The target is an HTH gntR-type domain-containing protein from unclassified Queuovirinae.

Target sequence, possibly a single domain: MFDSAYTQLQENILKLLADKQNAEGLTVRKLCNQLKVATVPVEFALGQLMFEKKVKRSTYGRFVKVDVNA

Starting nanobody, numbered sequentially along the chain: QVQLQESGGGLVQAGGSLRLSCAASGNTSGIIVMGWYRQAPGKEREFVASIRRNGRAFYADSVKGRFTISRDNAKNTVYLQMNSLKPEDTAVYYCAVVARSPGDPDVFDSYWGQGTQVTVSS

Modelled complex:
């Protein structure tokens, strides 16, 4: 069984990055602050999301949601 | 409380290979994900690879196809096989672990190794 809290973290990251206020992206620091989660869980979650092509790095250390245009 | 012991770093020529190991000990039952970060001098720490308990692995684009992460759940040990090494891979490599806090599934604990130097010469 997958850890539901870790899966929820990934979903919460995607929700924050989908918010129009965050269209330019968020840094790890801002994600940690808004989600109240430590750096390592957030960075591992981002690594998985980037591998899955749901998130990509942007300028100034920010991460943005990948728009699926299929 | 989880203690991490890293090994396997060193000096290697470009095109060569190294294998890093990180053994977790202590209260390891809550470990969710294990992985590796690296930090080169003057740069921010960057994600390299991670692996979940079920064996699913994830990689940074910069290492995909060259590095392979694996784990031995019985030994709570994660391995990073680094092939086709480039000078750009030179960094201190840190093992990291995320675990659930005992008694609270919504709280994470995180742990870091001491780091092991990997130097790739041209």
């Amino acid at each position: 069984m997958f850890d539901s809290a870790y899966t929820q973290l990934q979903e919460n990251i995607l929700k924050l990055l989908a918010d129009k206020q965050n269209a330019e992206g968020l840094t790890v620091r801002k994600l940690c602050n808004q989600l109240k989660v430590a750096t390592v869980p957030v960075e591992f979650a981002l690594g998985q999301l980037m591998f899955e092509k749901k998130v990509k790095r942007s300028t100034y250390g920010r991460f943005v949601k990948v728009d699926v245009n299929a | 409380q989880v203690q991490l012991q890293e090994s396997g770093g060193g000096l290697v020529q470009a095109g060569g290979s190294l294998r890093l190991s990180c053994a977790a000990s202590g209260n390891t039952s809550g470990i969710i994900v294990m992985g590796w970060y690296r930090q080169a001098p003057g740069k921010e720490r960057e994600f390299v690879a991670s692996i979940r308990r079920n064996g699913r692995a994830f990689y940074a684009d910069s290492v995909k196809g060259r590095f392979t992460i694996s784990r031995d759940n019985a030994k709570n040990t994660v391995y990073l096989q680094m092939n086709s090494l480039k000078p750009e891979d030179t960094a201190v490599y840190y093992c990291a672990v995320v675990a659930r806090s005992p008694g609270d599934p919504d709280v994470f604990d995180s742990y870091w190794g001491q780091g092991t130097q990997v130097t790739v010469s041209s």

Every structure and outcome here is computed, and none has been measured.

## Variant 1

We begin with p.Val33Ile + p.Arg56Tyr + p.Ala96Ser, one swap in each CDR of the nanobody, which is computed to be unfavorable. Neither the start nor this variant docks reliably, so contacts cannot tell us why. The start remains the incumbent, our best design so far.

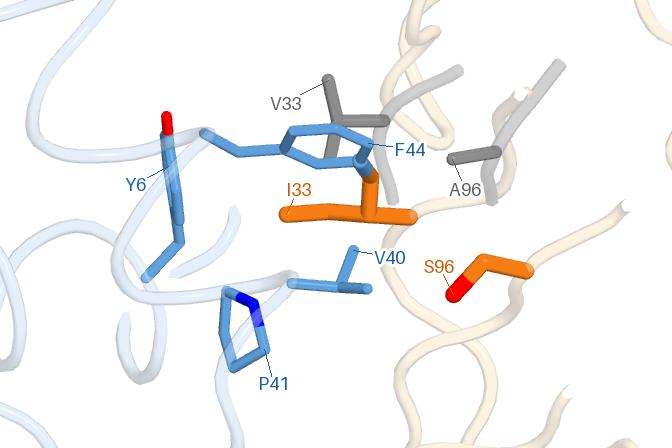
Swaps p.Val33Ile + p.Ala96Ser with target Tyr6, Val40, Pro41 and Phe44; in close-ups, old side chains are gray, new ones orange and target residues blue. Here and below, any dashes link polar atoms that lie close in one sampled model; the description keeps to bonds found in a majority of the models.

## Variant 2

Next, p.Arg56Gly + p.Ala96Val + p.Ser110Asn is predicted to diminish binding. CDR2 loses a positive charge and two CDR3 side chains grow, but the placement stays uncertain.

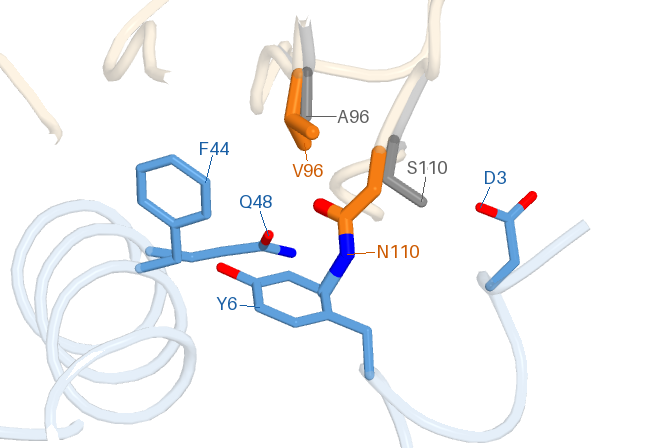
Swaps p.Ala96Val + p.Ser110Asn with target Asp3, Tyr6, Phe44 and Gln48, the old binder overlaid on the new pose.

## Variant 3

The combination p.Ile32Arg + p.Met34Phe + p.Ala57Tyr is computed to be unfavorable. It brings a charge and a ring to CDR1 and another ring to CDR2, without yielding a dependable interface.

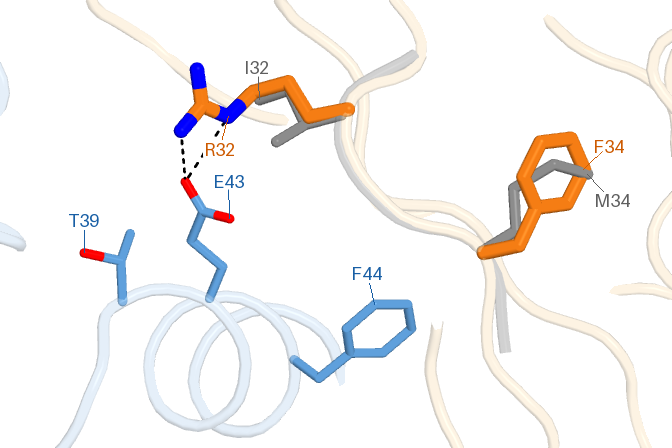
Swaps p.Ile32Arg + p.Met34Phe with target Thr39, Glu43 and Phe44, the old binder overlaid on the new pose.

## Variant 4

With p.Gly35Ile + p.Ser50Leu + p.Arg56Asn, predicted binding diminishes. Two small binder residues become bulky and hydrophobic, and we still have no trustworthy contacts to read.

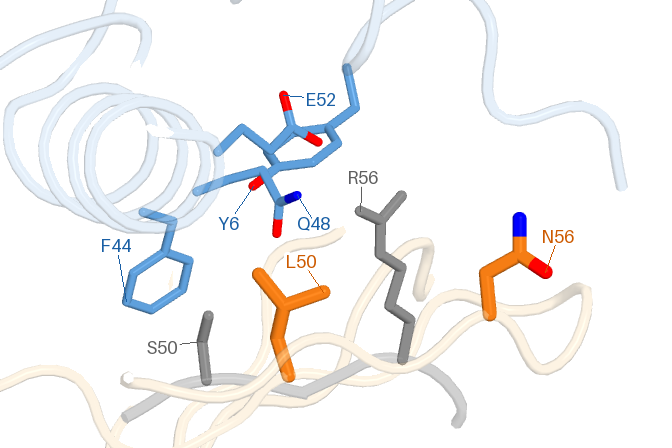
Swaps p.Ser50Leu + p.Arg56Asn with target Tyr6, Phe44, Gln48 and Glu52.

## Variant 5

The swaps p.Gly35Ser + p.Arg56Ser + p.Pro105Val are computed to be unfavorable, and docking is again unresolved. Every replacement of binder Arg56 so far belongs to a losing variant, though always alongside other changes.

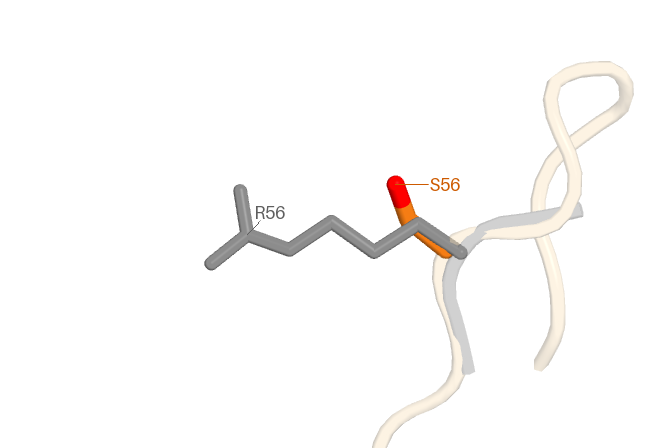
Swap p.Arg56Ser, the old binder overlaid on the new pose, with no target residue close enough to draw.

## Variant 6

Here p.Phe58Asn + p.Asp106Glu + p.Ser110Arg is predicted to diminish binding. CDR2 gives up an aromatic ring and CDR3 gains a positive charge, with no convincing pose to interpret.

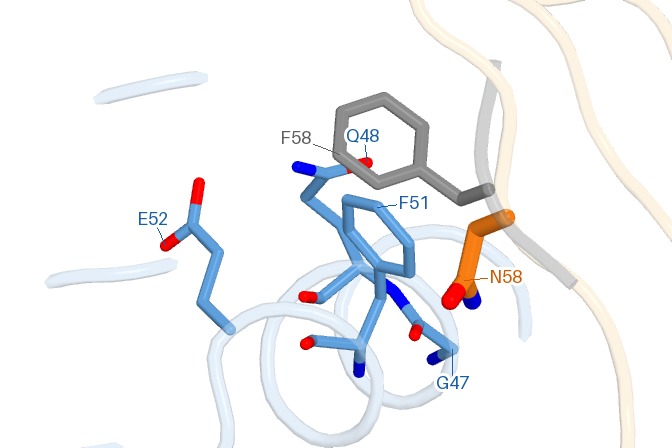
Swap p.Phe58Asn with target Gly47, Gln48, Phe51 and Glu52.

## Variant 7

For p.Gly35Phe + p.Ser50Pro + p.Val97Ser, the computed result is unfavorable. A ring replacing glycine, or a proline restricting the backbone, could strain the nanobody itself, but the uncertain docking leaves the cause open.

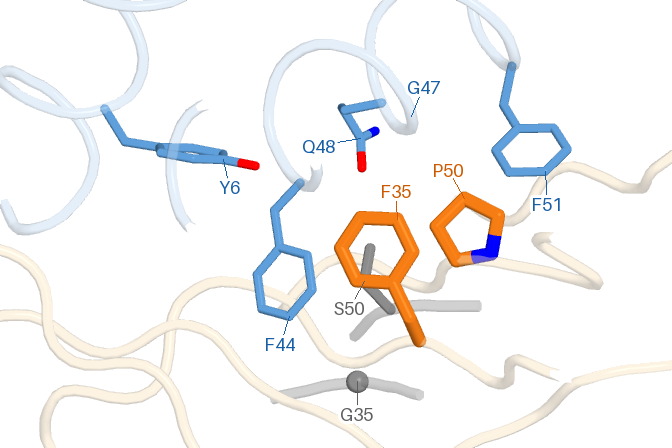
Swaps p.Gly35Phe + p.Ser50Pro with target Tyr6, Phe44, Gly47, Gln48 and Phe51.

## Variant 8

Making p.Tyr59Trp + p.Pro105Val + p.Ser110Trp is predicted to diminish binding. The tryptophans offer broad hydrophobic surfaces in CDR2 and CDR3, yet the nanobody finds no definite site.

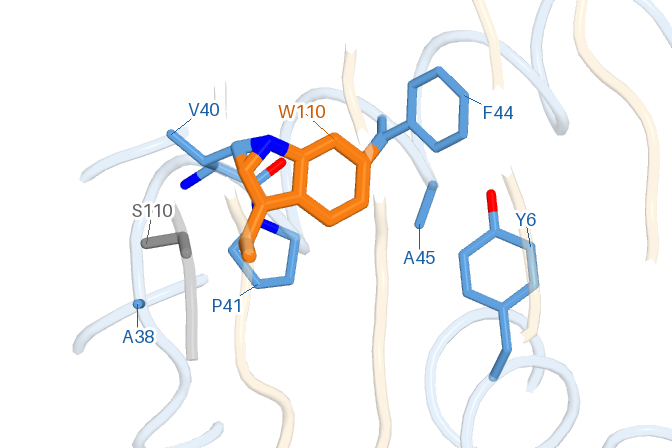
Swap p.Ser110Trp with target Tyr6, Val40, Pro41 and Phe44.

## Variant 9

The set p.Phe58Leu + p.Arg100Leu + p.Phe108Trp is computed to be unfavorable. CDR2 loses a ring, while CDR3 sheds a charge and enlarges a ring. Contacts remain unreliable, and the start is still the incumbent.

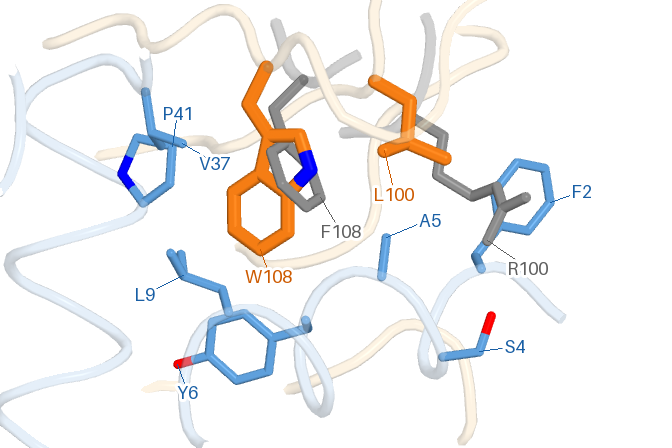
Swaps p.Arg100Leu + p.Phe108Trp with target Phe2, Ala5, Tyr6, Leu9 and Pro41.

## Variant 10

Now p.Ala99Arg + p.Arg100Leu + p.Val107Ile, all in CDR3, is predicted to boost binding greatly and becomes the incumbent.

We finally have a pose to read. Binder Leu100 just grazes target Ala5, while Arg99 and Ile107 make no lasting contact. Shifting the arginine by one position may reshape the loop so that other residues can engage. We cannot credit one swap, and Leu100 also appears in the losing variant 9.

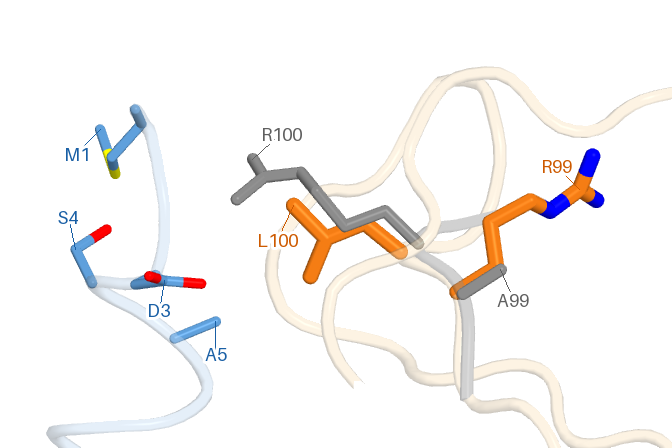
Swaps p.Ala99Arg + p.Arg100Leu with target Met1, Asp3, Ser4 and Ala5.

## Variant 11

With p.Arg52Leu + p.Pro102Val + p.Gly103Ser, predicted binding is essentially unchanged, so the incumbent stays.

In CDR2, Arg52 lies against target Asp3 and Tyr6, forming a salt bridge to Asp3 and a hydrogen bond to Gln48. Leucine keeps only the Tyr6 contact. Neither CDR3 position engages the target steadily, before or after. The polar links may be worth little, perhaps because water competes for them.

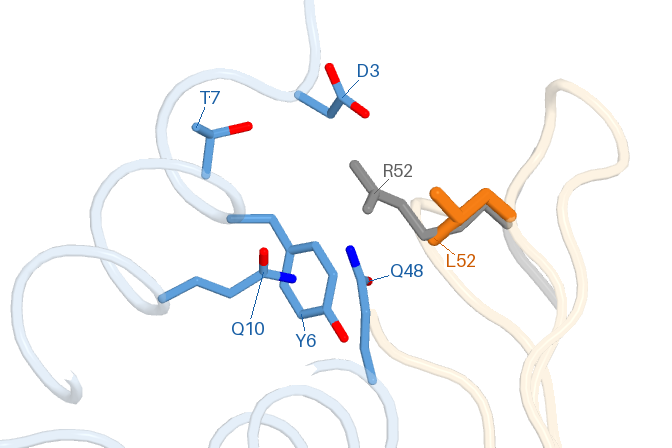
Swap p.Arg52Leu with target Asp3, Tyr6 and Gln48.

## Variant 12

The trio p.Ser29Phe + p.Asp106Lys + p.Phe108Leu is computed to be favorable, and we carry it forward.

In CDR3, Phe108 covers target Ala5, Tyr6, Leu9, Val37 and Pro41. The smaller leucine retains Ala5, Tyr6 and Pro41, and binder Ser110 now reaches Pro41 too. Lys106 brushes target Ala5, where the aspartate had no steady partner, while CDR1 position 29 stays unengaged. Leucine may let the loop sit more snugly on this largely hydrophobic patch, although the charge reversal could also matter.

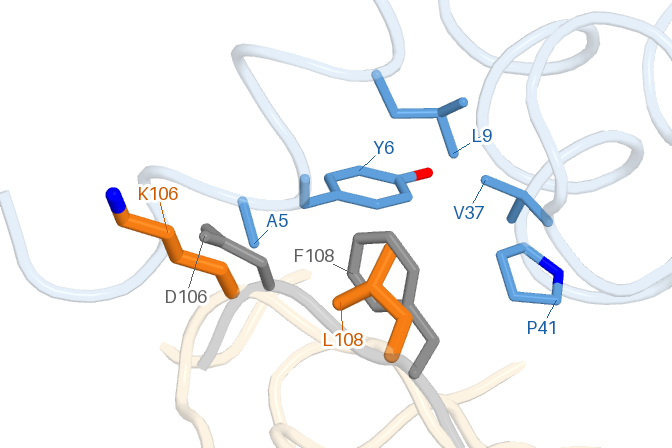
Swaps p.Asp106Lys + p.Phe108Leu with target Ala5, Tyr6, Leu9, Val37 and Pro41.

## Variant 13

Predicted binding diminishes with p.Val98Ala + p.Lys106Tyr + p.Leu108Met, so the incumbent stands.

Binder Val98 spans Val40, Pro41 and Phe44 on one target helix, whereas alanine reaches only Pro41. Ser110 trades its Pro41 contact for a hydrogen bond to the target's Val40 backbone. Met108 adds target Leu9, binder Arg53 picks up Phe2, and Tyr106 skims Ala5 as lysine did. These gains apparently do not repay the lost hydrophobic cover on the helix.

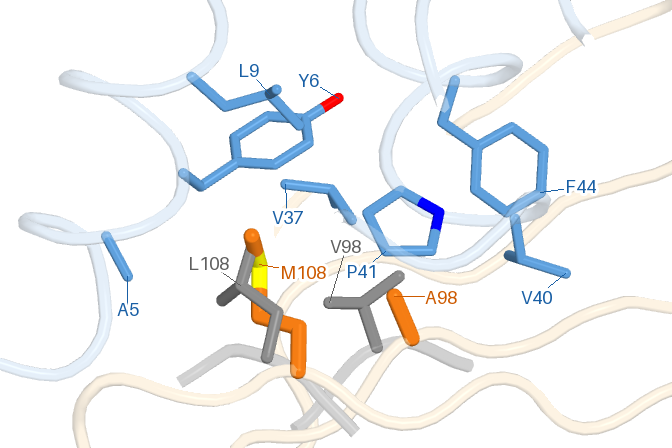
Swaps p.Val98Ala + p.Leu108Met with target Tyr6, Leu9, Val40, Pro41 and Phe44.

## Variant 14

The swaps p.Val33Trp + p.Leu100Tyr + p.Ser110Phe are computed to be strongly unfavorable, and we discard them.

In the incumbent, Val33 of CDR1 meets target Tyr6 and Phe44, Ser110 rests on Val40 and Pro41, and Leu100 grazes Phe2 and Ala5. With large rings at all three binder positions, reliable docking disappears. Crowding at the closely fitted positions 33 and 110 is a plausible cause.

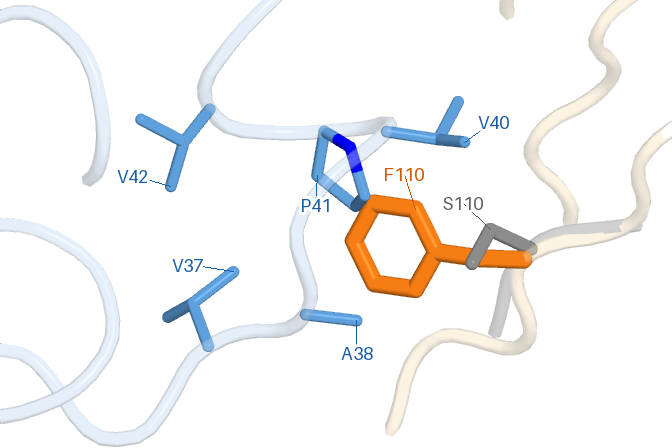
Swap p.Ser110Phe with target Val37, Ala38, Val40 and Pro41, the variant overlaid on the earlier pose.

## Variant 15

Next, p.Arg52Leu + p.Leu100Gln + p.Asp104Asn is predicted to boost binding, giving us a new incumbent.

Leu52 again keeps target Tyr6 while giving up the links to Asp3 and Gln48. In CDR3, Gln100 settles against target Phe2, in a loop at the N terminus, which leucine only grazed. Position 104 has no steady partner either way. Since Leu52 comes with no gain in variant 11, the longer reach of glutamine is an appealing explanation, but removing the charge at 104 could contribute.

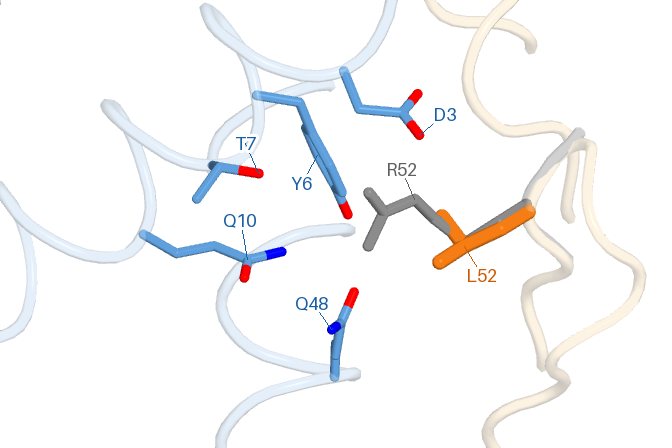
Swap p.Arg52Leu with target Asp3, Tyr6 and Gln48.

## Variant 16

For p.Gly35Val + p.Leu52Gly + p.Pro105Glu, the computed outcome is strongly unfavorable, and we keep the incumbent.

Beforehand, binder Gly35 lies just within reach of target Phe44, Leu52 leans on Tyr6, and Pro105 skims Ala5. Afterward, the pose is no longer credible. Valine may crowd Phe44, glycine has no side chain to offer Tyr6, and losing proline may loosen CDR3.

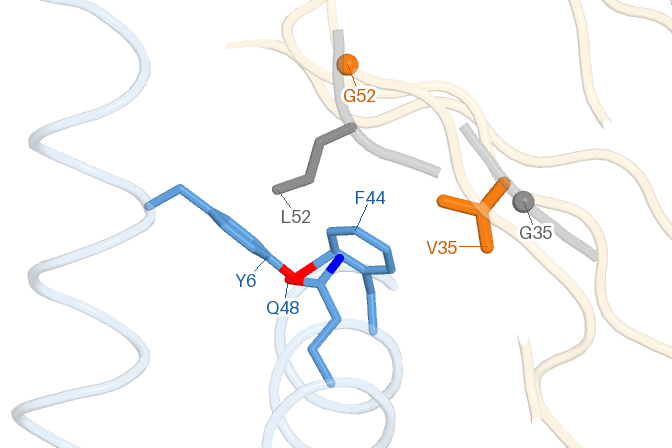
Swaps p.Gly35Val + p.Leu52Gly with target Tyr6, Phe44 and Gln48.

## Variant 17

The combination p.Phe29Tyr + p.Tyr59His + p.Leu108Asn is predicted to diminish binding sharply and is dropped.

Binder Phe29 contacts target Phe2 in the current incumbent, and tyrosine loses that contact. In CDR2, His59 only brushes target Phe51, where Tyr59 sat firmly. Asn108 leaves target Ala5, Tyr6 and Pro41 for glancing contacts with Lys36, Val37 and Ala38. Binder Ile107 takes up Tyr6 and Pro41, while Ser110 loses Pro41. All three swaps add polarity, which probably suits these hydrophobic surfaces poorly.

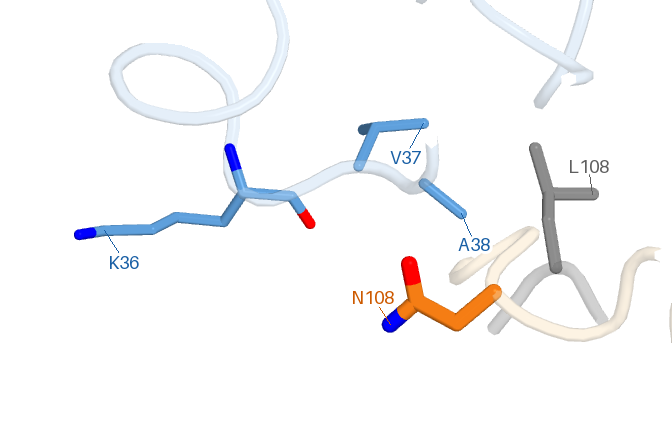
Swap p.Leu108Asn with target Lys36, Val37 and Ala38, the old binder overlaid on the new pose.

## Variant 18

With p.Phe29Met + p.Ala96Val + p.Gln100Leu, the computed effect is strongly unfavorable, so the incumbent holds.

Binder positions 29 and 100 both let go of target Phe2, with Leu100 merely grazing Ala5. Val96 meets target Phe44 as alanine did, but binder Ser110 loses Pro41. Releasing Phe2 may explain part of the drop, and the extra bulk at 96 may displace CDR3.

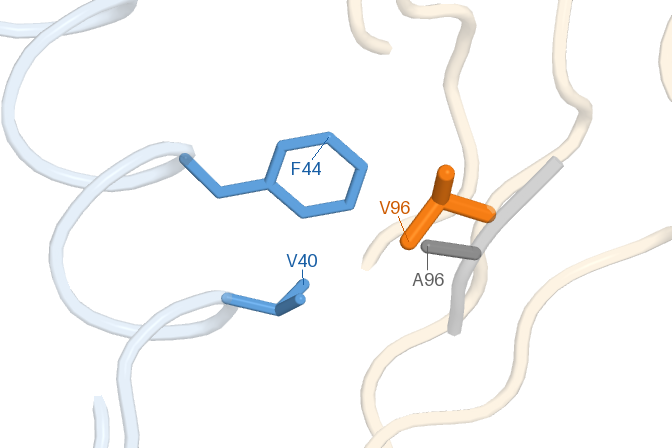
Swap p.Ala96Val with target Val40 and Phe44.

## What this target wants

The best design is variant 15, which also carries the swaps from variants 10 and 12. Its predicted binding is far better than the start's, with moderate confidence in the interface.

Final sequence: QVQLQESGGGLVQAGGSLRLSCAASGNTFGIIVMGWYRQAPGKEREFVASILRNGRAFYADSVKGRFTISRDNAKNTVYLQMNSLKPEDTAVYYCAVVRQSPGNPKILDSYWGQGTQVTVSS

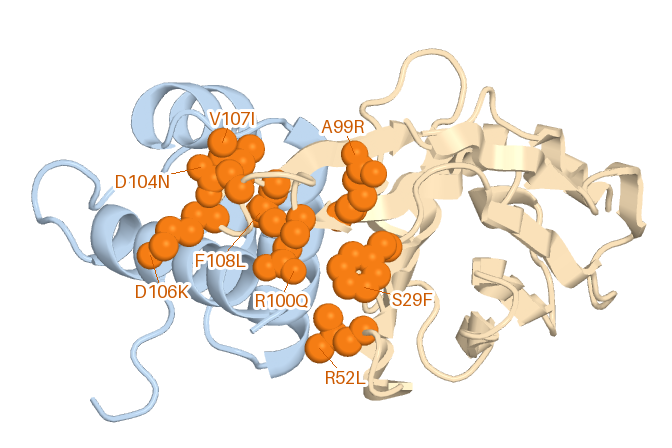
The final complex, with the target pale blue, the binder pale orange and side chains that differ from the start as orange spheres.

The predictions favor hydrophobic cover of two target helices. Binder Ile32, Val33, Leu52 and Leu108 surround target Tyr6, with Leu108 also reaching Pro41. On the helix bearing Val40, Pro41 and Phe44, they favor compact side chains at Val33, Ala96, Val98 and Ser110, supported by framework Tyr37, Phe47 and Trp112.

Toward the edges, the modelled interface sets binder Phe29, Ile32, Arg53 and Gln100 against target Phe2, and Phe58, Tyr59 and Lys64 against Phe51. Salt bridges join binder Arg45 to target Glu43 and binder Arg56 to Glu52, whereas the one to Asp3 appears dispensable. Arg99 and Ile107 are worth retaining for a possible role in shaping CDR3.

Because the swaps come in groups, the cautions are inferences. The predictions favor keeping glycine at binder position 35 and phenylalanine at 29, and avoiding large rings at 33 and 110, extra bulk at 96, truncation at 52 or 98, and a polar side chain at 108.